Edits to an antibody Fv modelled against Vibrio Cmr5

The target is the CRISPR type III-B/RAMP module-associated protein Cmr5 from Vibrio.

Target sequence: MSEILLSHQRAMHCYDQLNITDKDTLENYETTVAGMPAFLRNNGLLHFIALLTQKSDHTAYKFCLDALEQWLTKQSWTDYRADEKKTLYQYLLEHETMTTQEHIAIENEVNELLVWLKSLLRAKKTMSAQQAQKTSTAGGKE

Starting Fv, with the heavy and light chains each numbered sequentially: VH: QVQLVQSGAEVKKPGASVKVSCETSGYTLTDDPISWVRQAPGHGLEWMGWISLYLGMTNYAQKLQGRVTMTTDTSTSTAYMELRSLRSDDTAVYYCARLNFFQRSVDYWGQGTLVTVSS VL: DIQMTQSPSSVSASVGDRVTITCRASQGIRNFLAWFQHKPGKAPKLLIYAASSLQSGVPSRFSGSGSGTDFTLTISSLQPEDFATYYCQQDRLMRLTFGQGTRLEIK

The two are predicted to dock like this:
Amino acid sequence: MSEILLSHQRAMHCYDQLNITDKDTLENYETTVAGMPAFLRNNGLLHFIALLTQKSDHTAYKFCLDALEQWLTKQSWTDYRADEKKTLYQYLLEHETMTTQEHIAIENEVNELLVWLKSLLRAKKTMSAQQAQKTSTAGGKE
Amino acid sequence: QVQLVQSGAEVKKPGASVKVSCETSGYTLTDDPISWVRQAPGHGLEWMGWISLYLGMTNYAQKLQGRVTMTTDTSTSTAYMELRSLRSDDTAVYYCARLNFFQRSVDYWGQGTLVTVSS
Amino acid sequence: DIQMTQSPSSVSASVGDRVTITCRASQGIRNFLAWFQHKPGKAPKLLIYAASSLQSGVPSRFSGSGSGTDFTLTISSLQPEDFATYYCQQDRLMRLTFGQGTRLEIK
């Protein structure tokens, strides 16, 4: 029997992190996350995590950073643990012995989770818009 | 309005397969996942799995892994659930239902399809 | 998978009564819980989602509460059409499980 595919494990993790109960929060999260994969690709892992850390007083950025940190804490191939006093940003800066392989692996997981977060947020937004459209001709939000 | 209309009742022998259809209207299969739930006589509701074209993903109950396949045909707006290697304890009413990710629940249900597995 | 245990298994009540049904999860599910009403020969009907949010078209006499592992469905003033079987459903990790059901019968 095949175990749960790693891609599915990532999706399940992201789904479980999404606790959104209102339309304005949903739209804010979707809009904020939508550009993150491109930002990561264009600027690299360290700069991207620095951005999330800098903006973590904003709910959507903190949500994303928390989701990434919790996922990485579950991975046996990295020593990063979110429940310590060291942030993911500090871990990336201060881990003197971090191999190229670990850095690439962290970046890959971050990218894969961002893609899932983006997809799940879009799906939730589509379902929310369909429900609202059934009760009115509100269109336009998409 | 959202409507899910299922295929009719079926009688099957042990070891056979069954494929139940679920035709959707008022809703686009590419937007929302379709979940499948069954209820055996004298038992409660049992989730079987769901399929989402938008996410490119299926998710099956562990008990049924390897015996169930969920597919869709967008040209006919129809979802399908196929259960193979049927046993007598697969006798149940099978429902399709829309999975609403925002609500984390199944909100619109088909009318149900009775599948009877007997020698 | 997360197991959902409902209590009681059945309830006898009269029209006008206040009825409370509970659901317990085997592990924390935050507020990812829904309640359904199921009548013989009909498809289940969603009543409550996100533990406490009332589905559109459901009468306000239905309410839900709880978080974590312990959840409650309350019918504040029972009506004749409320005699049915009630199920809770969790949705953690994109995997659903249902409680075994609570049958609400007329006294």

All structures and binding effects described here are computed, not measured.

The first mutant is light R92Q, in CDR-L3, where the arginine packs against target D16 and forms a salt bridge with it. The predicted effect on binding is an impairment, and the starting design remains the running best. The mutant cannot be placed reliably on the target. Glutamine is neutral, so loss of the charge pair is the likely cause.

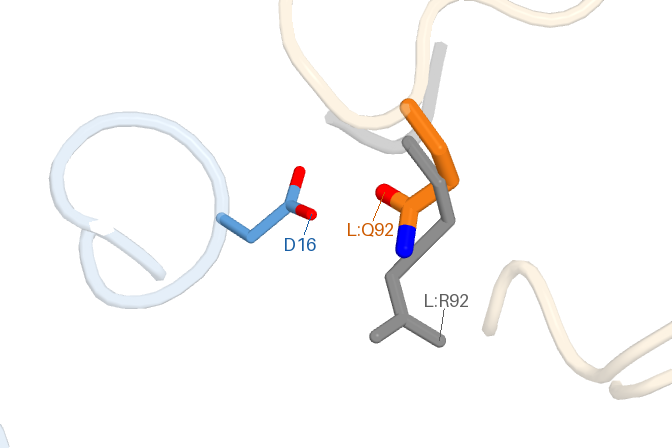
Light R92Q beside target D16, with the old side chain gray, the new one orange and the target blue, as in all close-ups. The close-ups each come from a single predicted structure, whose polar contacts are dashed; the description keeps to bonds found in a majority of the models.

The next mutant is heavy L55Y + light D91M + light L93I. Heavy L55, in CDR-H2, rests on target W116 and L120. In CDR-L3, light D91 packs and hydrogen-bonds with target Y15, and light L93 lies against target M12 and D16. Computationally, this binder compares very unfavorably with the running best and is discarded. No dependable binding arrangement emerges. Crowding by tyrosine or loss of the aspartate's hydrogen bond could contribute, but the edits cannot be separated.

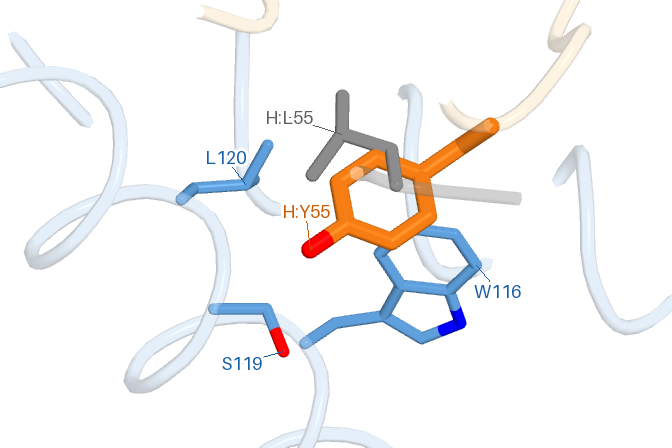
Heavy L55Y with target W116, S119 and L120.

Light D91N alone changes the aspartate that bonds to target Y15. Following this edit, the complex is predicted to be less stable, so the aspartate stays. The mutant's placement is uncertain. Asparagine is similar in size but uncharged, which suggests that the tyrosine hydroxyl favors a carboxylate as its hydrogen-bond acceptor.

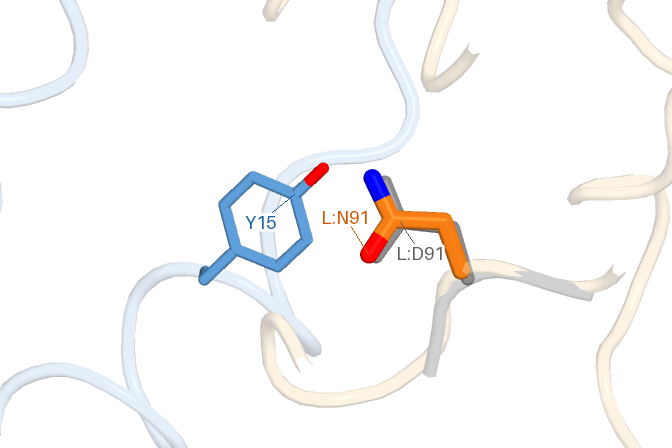
Light D91N, laid onto the earlier design's pose, with target Y15.

Heavy Y54G removes a CDR-H2 ring that lies across target S119, R122 and A123 and hydrogen-bonds to R122. When it is applied, modelled contact with the target weakens greatly, and the edit is dropped. There is no reliable structure to inspect. Glycine probably leaves this stretch of helix uncovered and may also loosen the loop.

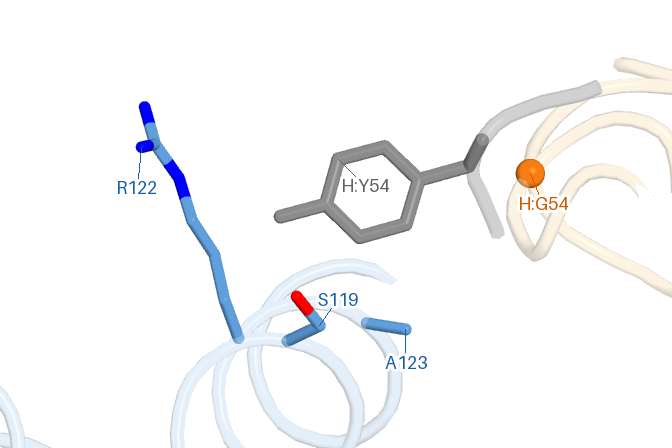
Heavy Y54G with target S119, R122 and A123.

Heavy D32F replaces a CDR-H1 aspartate that packs against target M127. This binder is expected to bind far more avidly than the running best and takes its place. The phenylalanine contacts target M127 and Q130, while light Y49 gains a hydrogen bond to target Q131. An aromatic ring probably suits the nonpolar methionine better than a carboxylate, which is costly to shield from water.

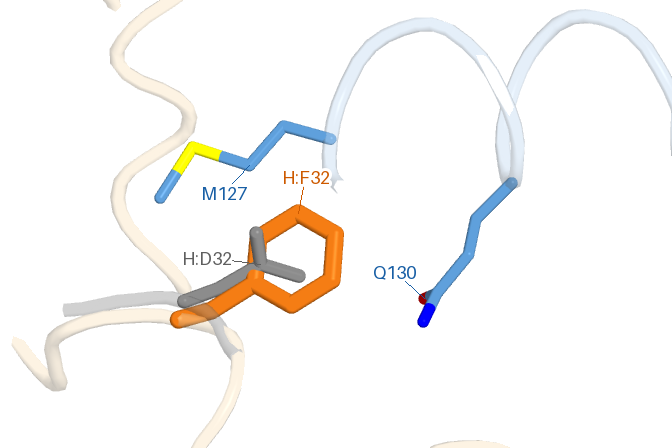
Heavy D32F with target M127 and Q130.

Heavy D31W alters the neighboring aspartate, which packs on target T126 and hydrogen-bonds to target Q130. The computed verdict is neutral, and the edit is not kept. Tryptophan spreads over target R122, A123 and T126, but the bond to Q130 disappears, as does one between heavy Q103 and target Q131. The broader packing may just offset these losses.

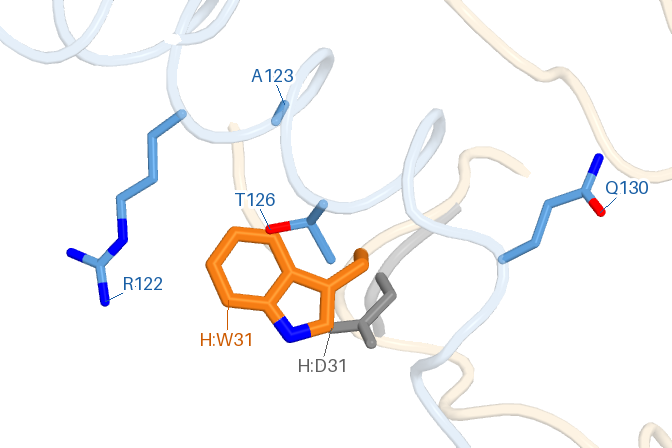
Heavy D31W with target R122, A123, T126 and Q130.

Light L93N changes the leucine that packs against target M12 and D16 and whose backbone now hydrogen-bonds to D16. The prediction for binding is an improvement, making this the running best. Asparagine retains only the contact with target M12, while light R30 gains a salt bridge to target D16. A polar residue may sit more comfortably near that acid, although the position's own contacts do not explain the gain.

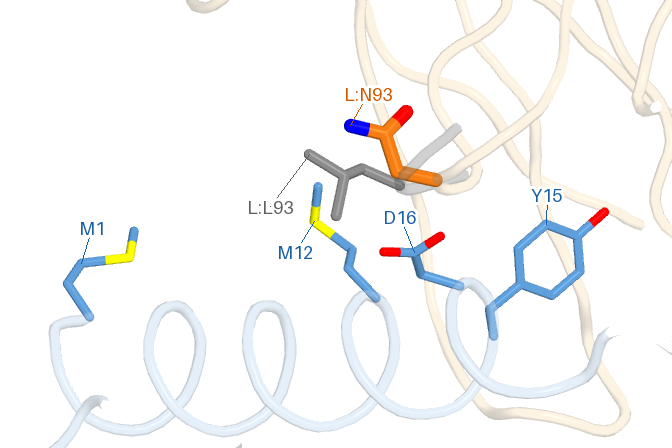
Light L93N with target M1, M12, Y15 and D16.

The next mutant is heavy T58I + heavy Q103I + light R30N. Heavy T58, in CDR-H2, grazes target H8, and heavy Q103, in CDR-H3, packs against target Q131. Light R30, in CDR-L1, touches target N19 and binds target D16 through both a salt bridge and a hydrogen bond to its backbone. Computationally, this binder compares favorably with the running best, and all three edits are carried forward. The isoleucines keep their predecessors' contacts, whereas light N30 releases D16 and only brushes N19. Elsewhere, heavy L55 gains packing on target S119, heavy M57 on target W116, and heavy N100 bonds to target Q131. A closer heavy-chain fit may outweigh the lost salt bridge, but no single edit can be credited.

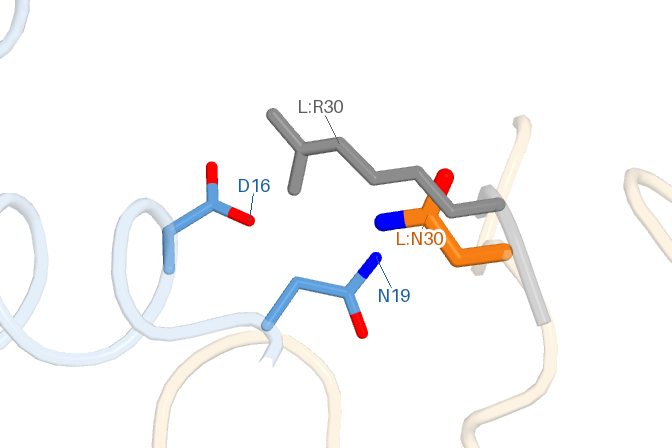
Light R30N with target D16 and N19.

Heavy L53I changes a CDR-H2 leucine that makes no lasting contact with the target. The modelled complex is about equally stable, and the running best stands. Isoleucine also stays clear of the target, so this conservative exchange probably leaves the interface undisturbed.

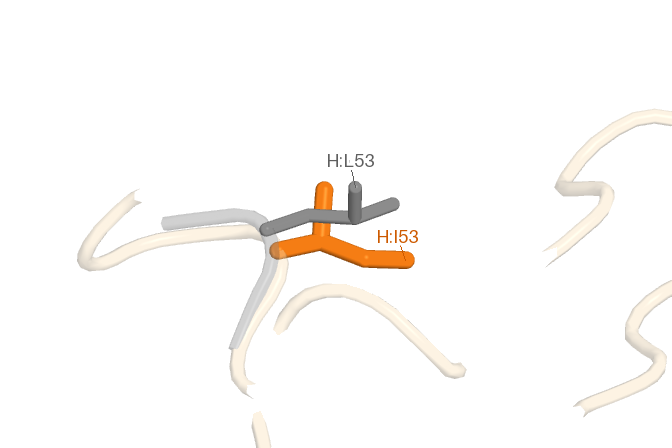
Heavy L53I, with no target residue close enough to be drawn.

Light R92K returns to the arginine paired with target D16. When it is applied, predicted contact with the target persists at about the same strength, and arginine is retained. Lysine preserves both the packing and the salt bridge, although heavy M57 slips off target W116. Taken with the glutamine mutant, this suggests that positive charge matters more here than the exact side chain.

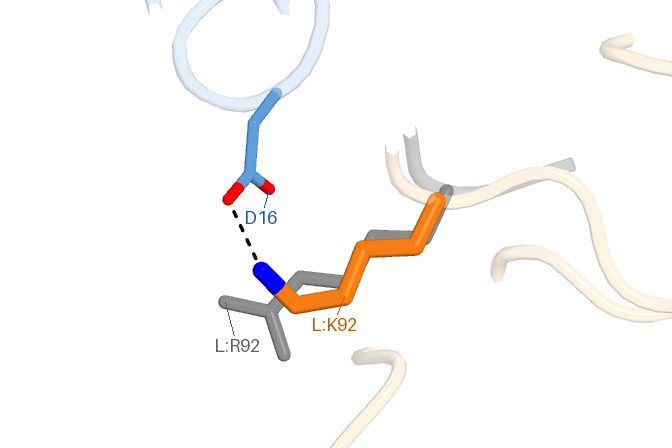
Light R92K with target D16.

The next mutant is heavy N100S + heavy I103R + light R95E. In CDR-H3, heavy N100 packs on target M127 and bonds to target Q131, which heavy I103 also touches. Light R95, in CDR-L3, rests on target M12. This binder is expected to bind far less avidly than the running best and is set aside. The Fv shifts on the target: serine only skims target D83, and the new arginine and glutamate find no steady partners. Heavy Y54 and L55 leave target S119, and heavy M57 leaves target W116. The altered size and charge probably unseat the Fv, though which edit is responsible is unknown.

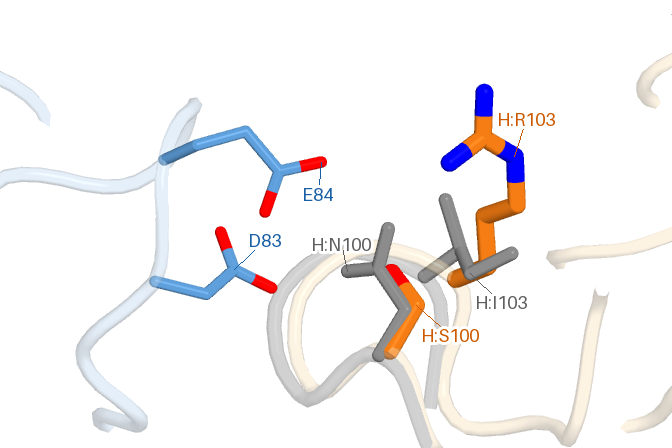
Heavy N100S + heavy I103R with target D83 and E84, the old binder laid onto the new pose.

Heavy I103H alone replaces the isoleucine lying against target Q131. The computed verdict is a loss, so isoleucine stays. Histidine keeps the packing and adds a hydrogen bond to Q131, but heavy N100 loses its own bond to that residue and heavy F102 loses contact with target M127. The ring may displace a partner without adding anything overall, though the contacts leave the cause uncertain.

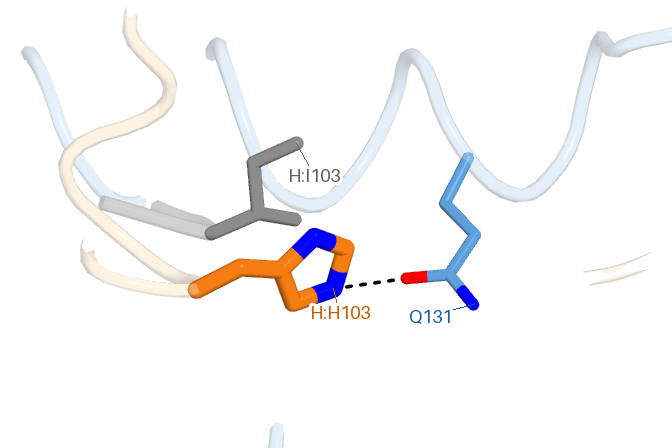
Heavy I103H with target Q131.

The next mutant is heavy N100R + heavy F101R + light S56T. Heavy N100 contacts target M127 and Q131, while heavy F101 packs on target Y15 and M127 and bonds through its backbone to target K124. Light S56, in CDR-L2, lies at the fringe near target K134. The predicted effect on binding is a severe impairment, and none of these edits is kept. The Fv cannot be positioned with any certainty. Lost aromatic packing and added positive charge near target K124 are plausible causes, but neither is tested alone.

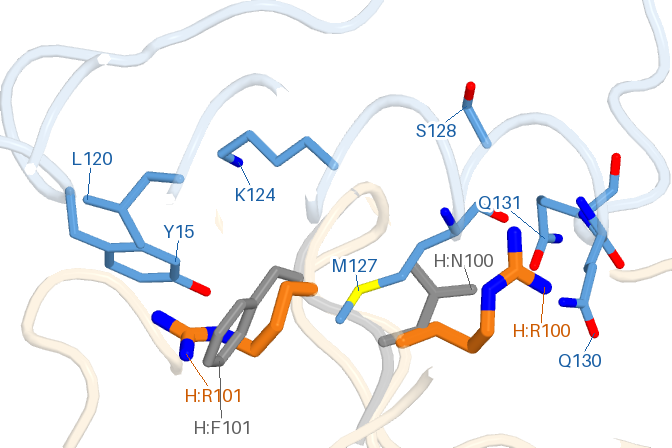
Heavy F101R + heavy N100R, laid onto the earlier design's pose, with target Y15, L120, K124, M127, S128, Q130 and Q131.

Light Q55L changes a CDR-L2 glutamine that hydrogen-bonds to target Q131. Computationally, this binder performs comparably to the running best, which is retained. Leucine makes only glancing contact with target Q131 and T135. Heavy M57, N100 and F102 also lose their respective contacts with target W116, Q131 and M127. These interactions may be marginal, which cautions against using the same losses to explain the histidine mutant.

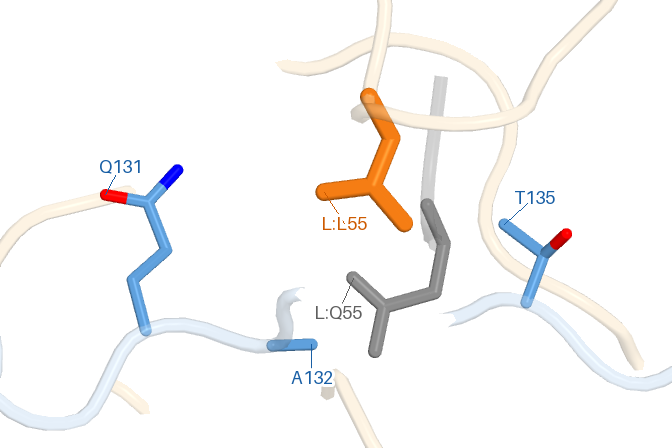
Light Q55L with target Q131, A132 and T135.

The best design overall carries heavy D32F + heavy T58I + heavy Q103I + light R30N + light L93N. It is predicted to bind far better than the start, and its interface is modelled with confidence.

Final sequence: VH: QVQLVQSGAEVKKPGASVKVSCETSGYTLTDFPISWVRQAPGHGLEWMGWISLYLGMINYAQKLQGRVTMTTDTSTSTAYMELRSLRSDDTAVYYCARLNFFIRSVDYWGQGTLVTVSS VL: DIQMTQSPSSVSASVGDRVTITCRASQGINNFLAWFQHKPGKAPKLLIYAASSLQSGVPSRFSGSGSGTDFTLTISSLQPEDFATYYCQQDRNMRLTFGQGTRLEIK

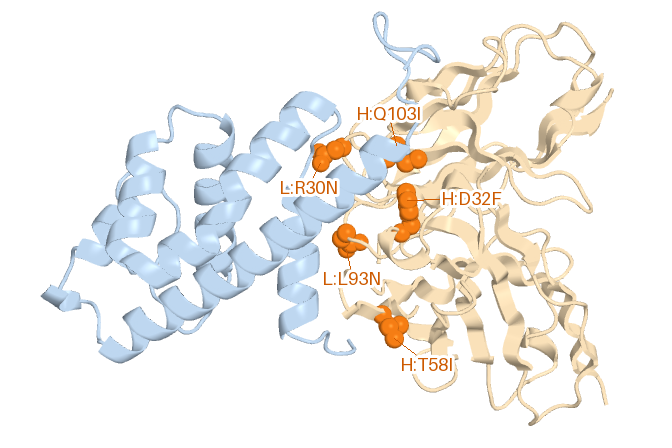
The final complex, with the target pale blue, the binder pale orange and the side chains that differ from the start as orange spheres.

The predictions favor aromatic and nonpolar cover for the target helix running from W116 to Q130. The clearest evidence is for phenylalanine at heavy 32, against target M127, and tyrosine at heavy 54, across target S119, R122 and A123. Heavy L55, M57, F101 and F102 complete this packing, although their individual contributions are untested. Beside target Q131, isoleucine at heavy 103 is preferred to histidine.

At target M12, Y15 and D16, the predictions favor polar light-chain partners: aspartate at light 91 for Y15, arginine or lysine at light 92 for D16, and asparagine over leucine at light 93 beside M12. Heavy 31, heavy 53 and light 55 tolerate the substitutions tried. The changes to avoid are neutralizing light 91 or 92, removing the heavy 54 ring and, on the weaker evidence of combined edits, adding arginines at heavy 100, 101 or 103.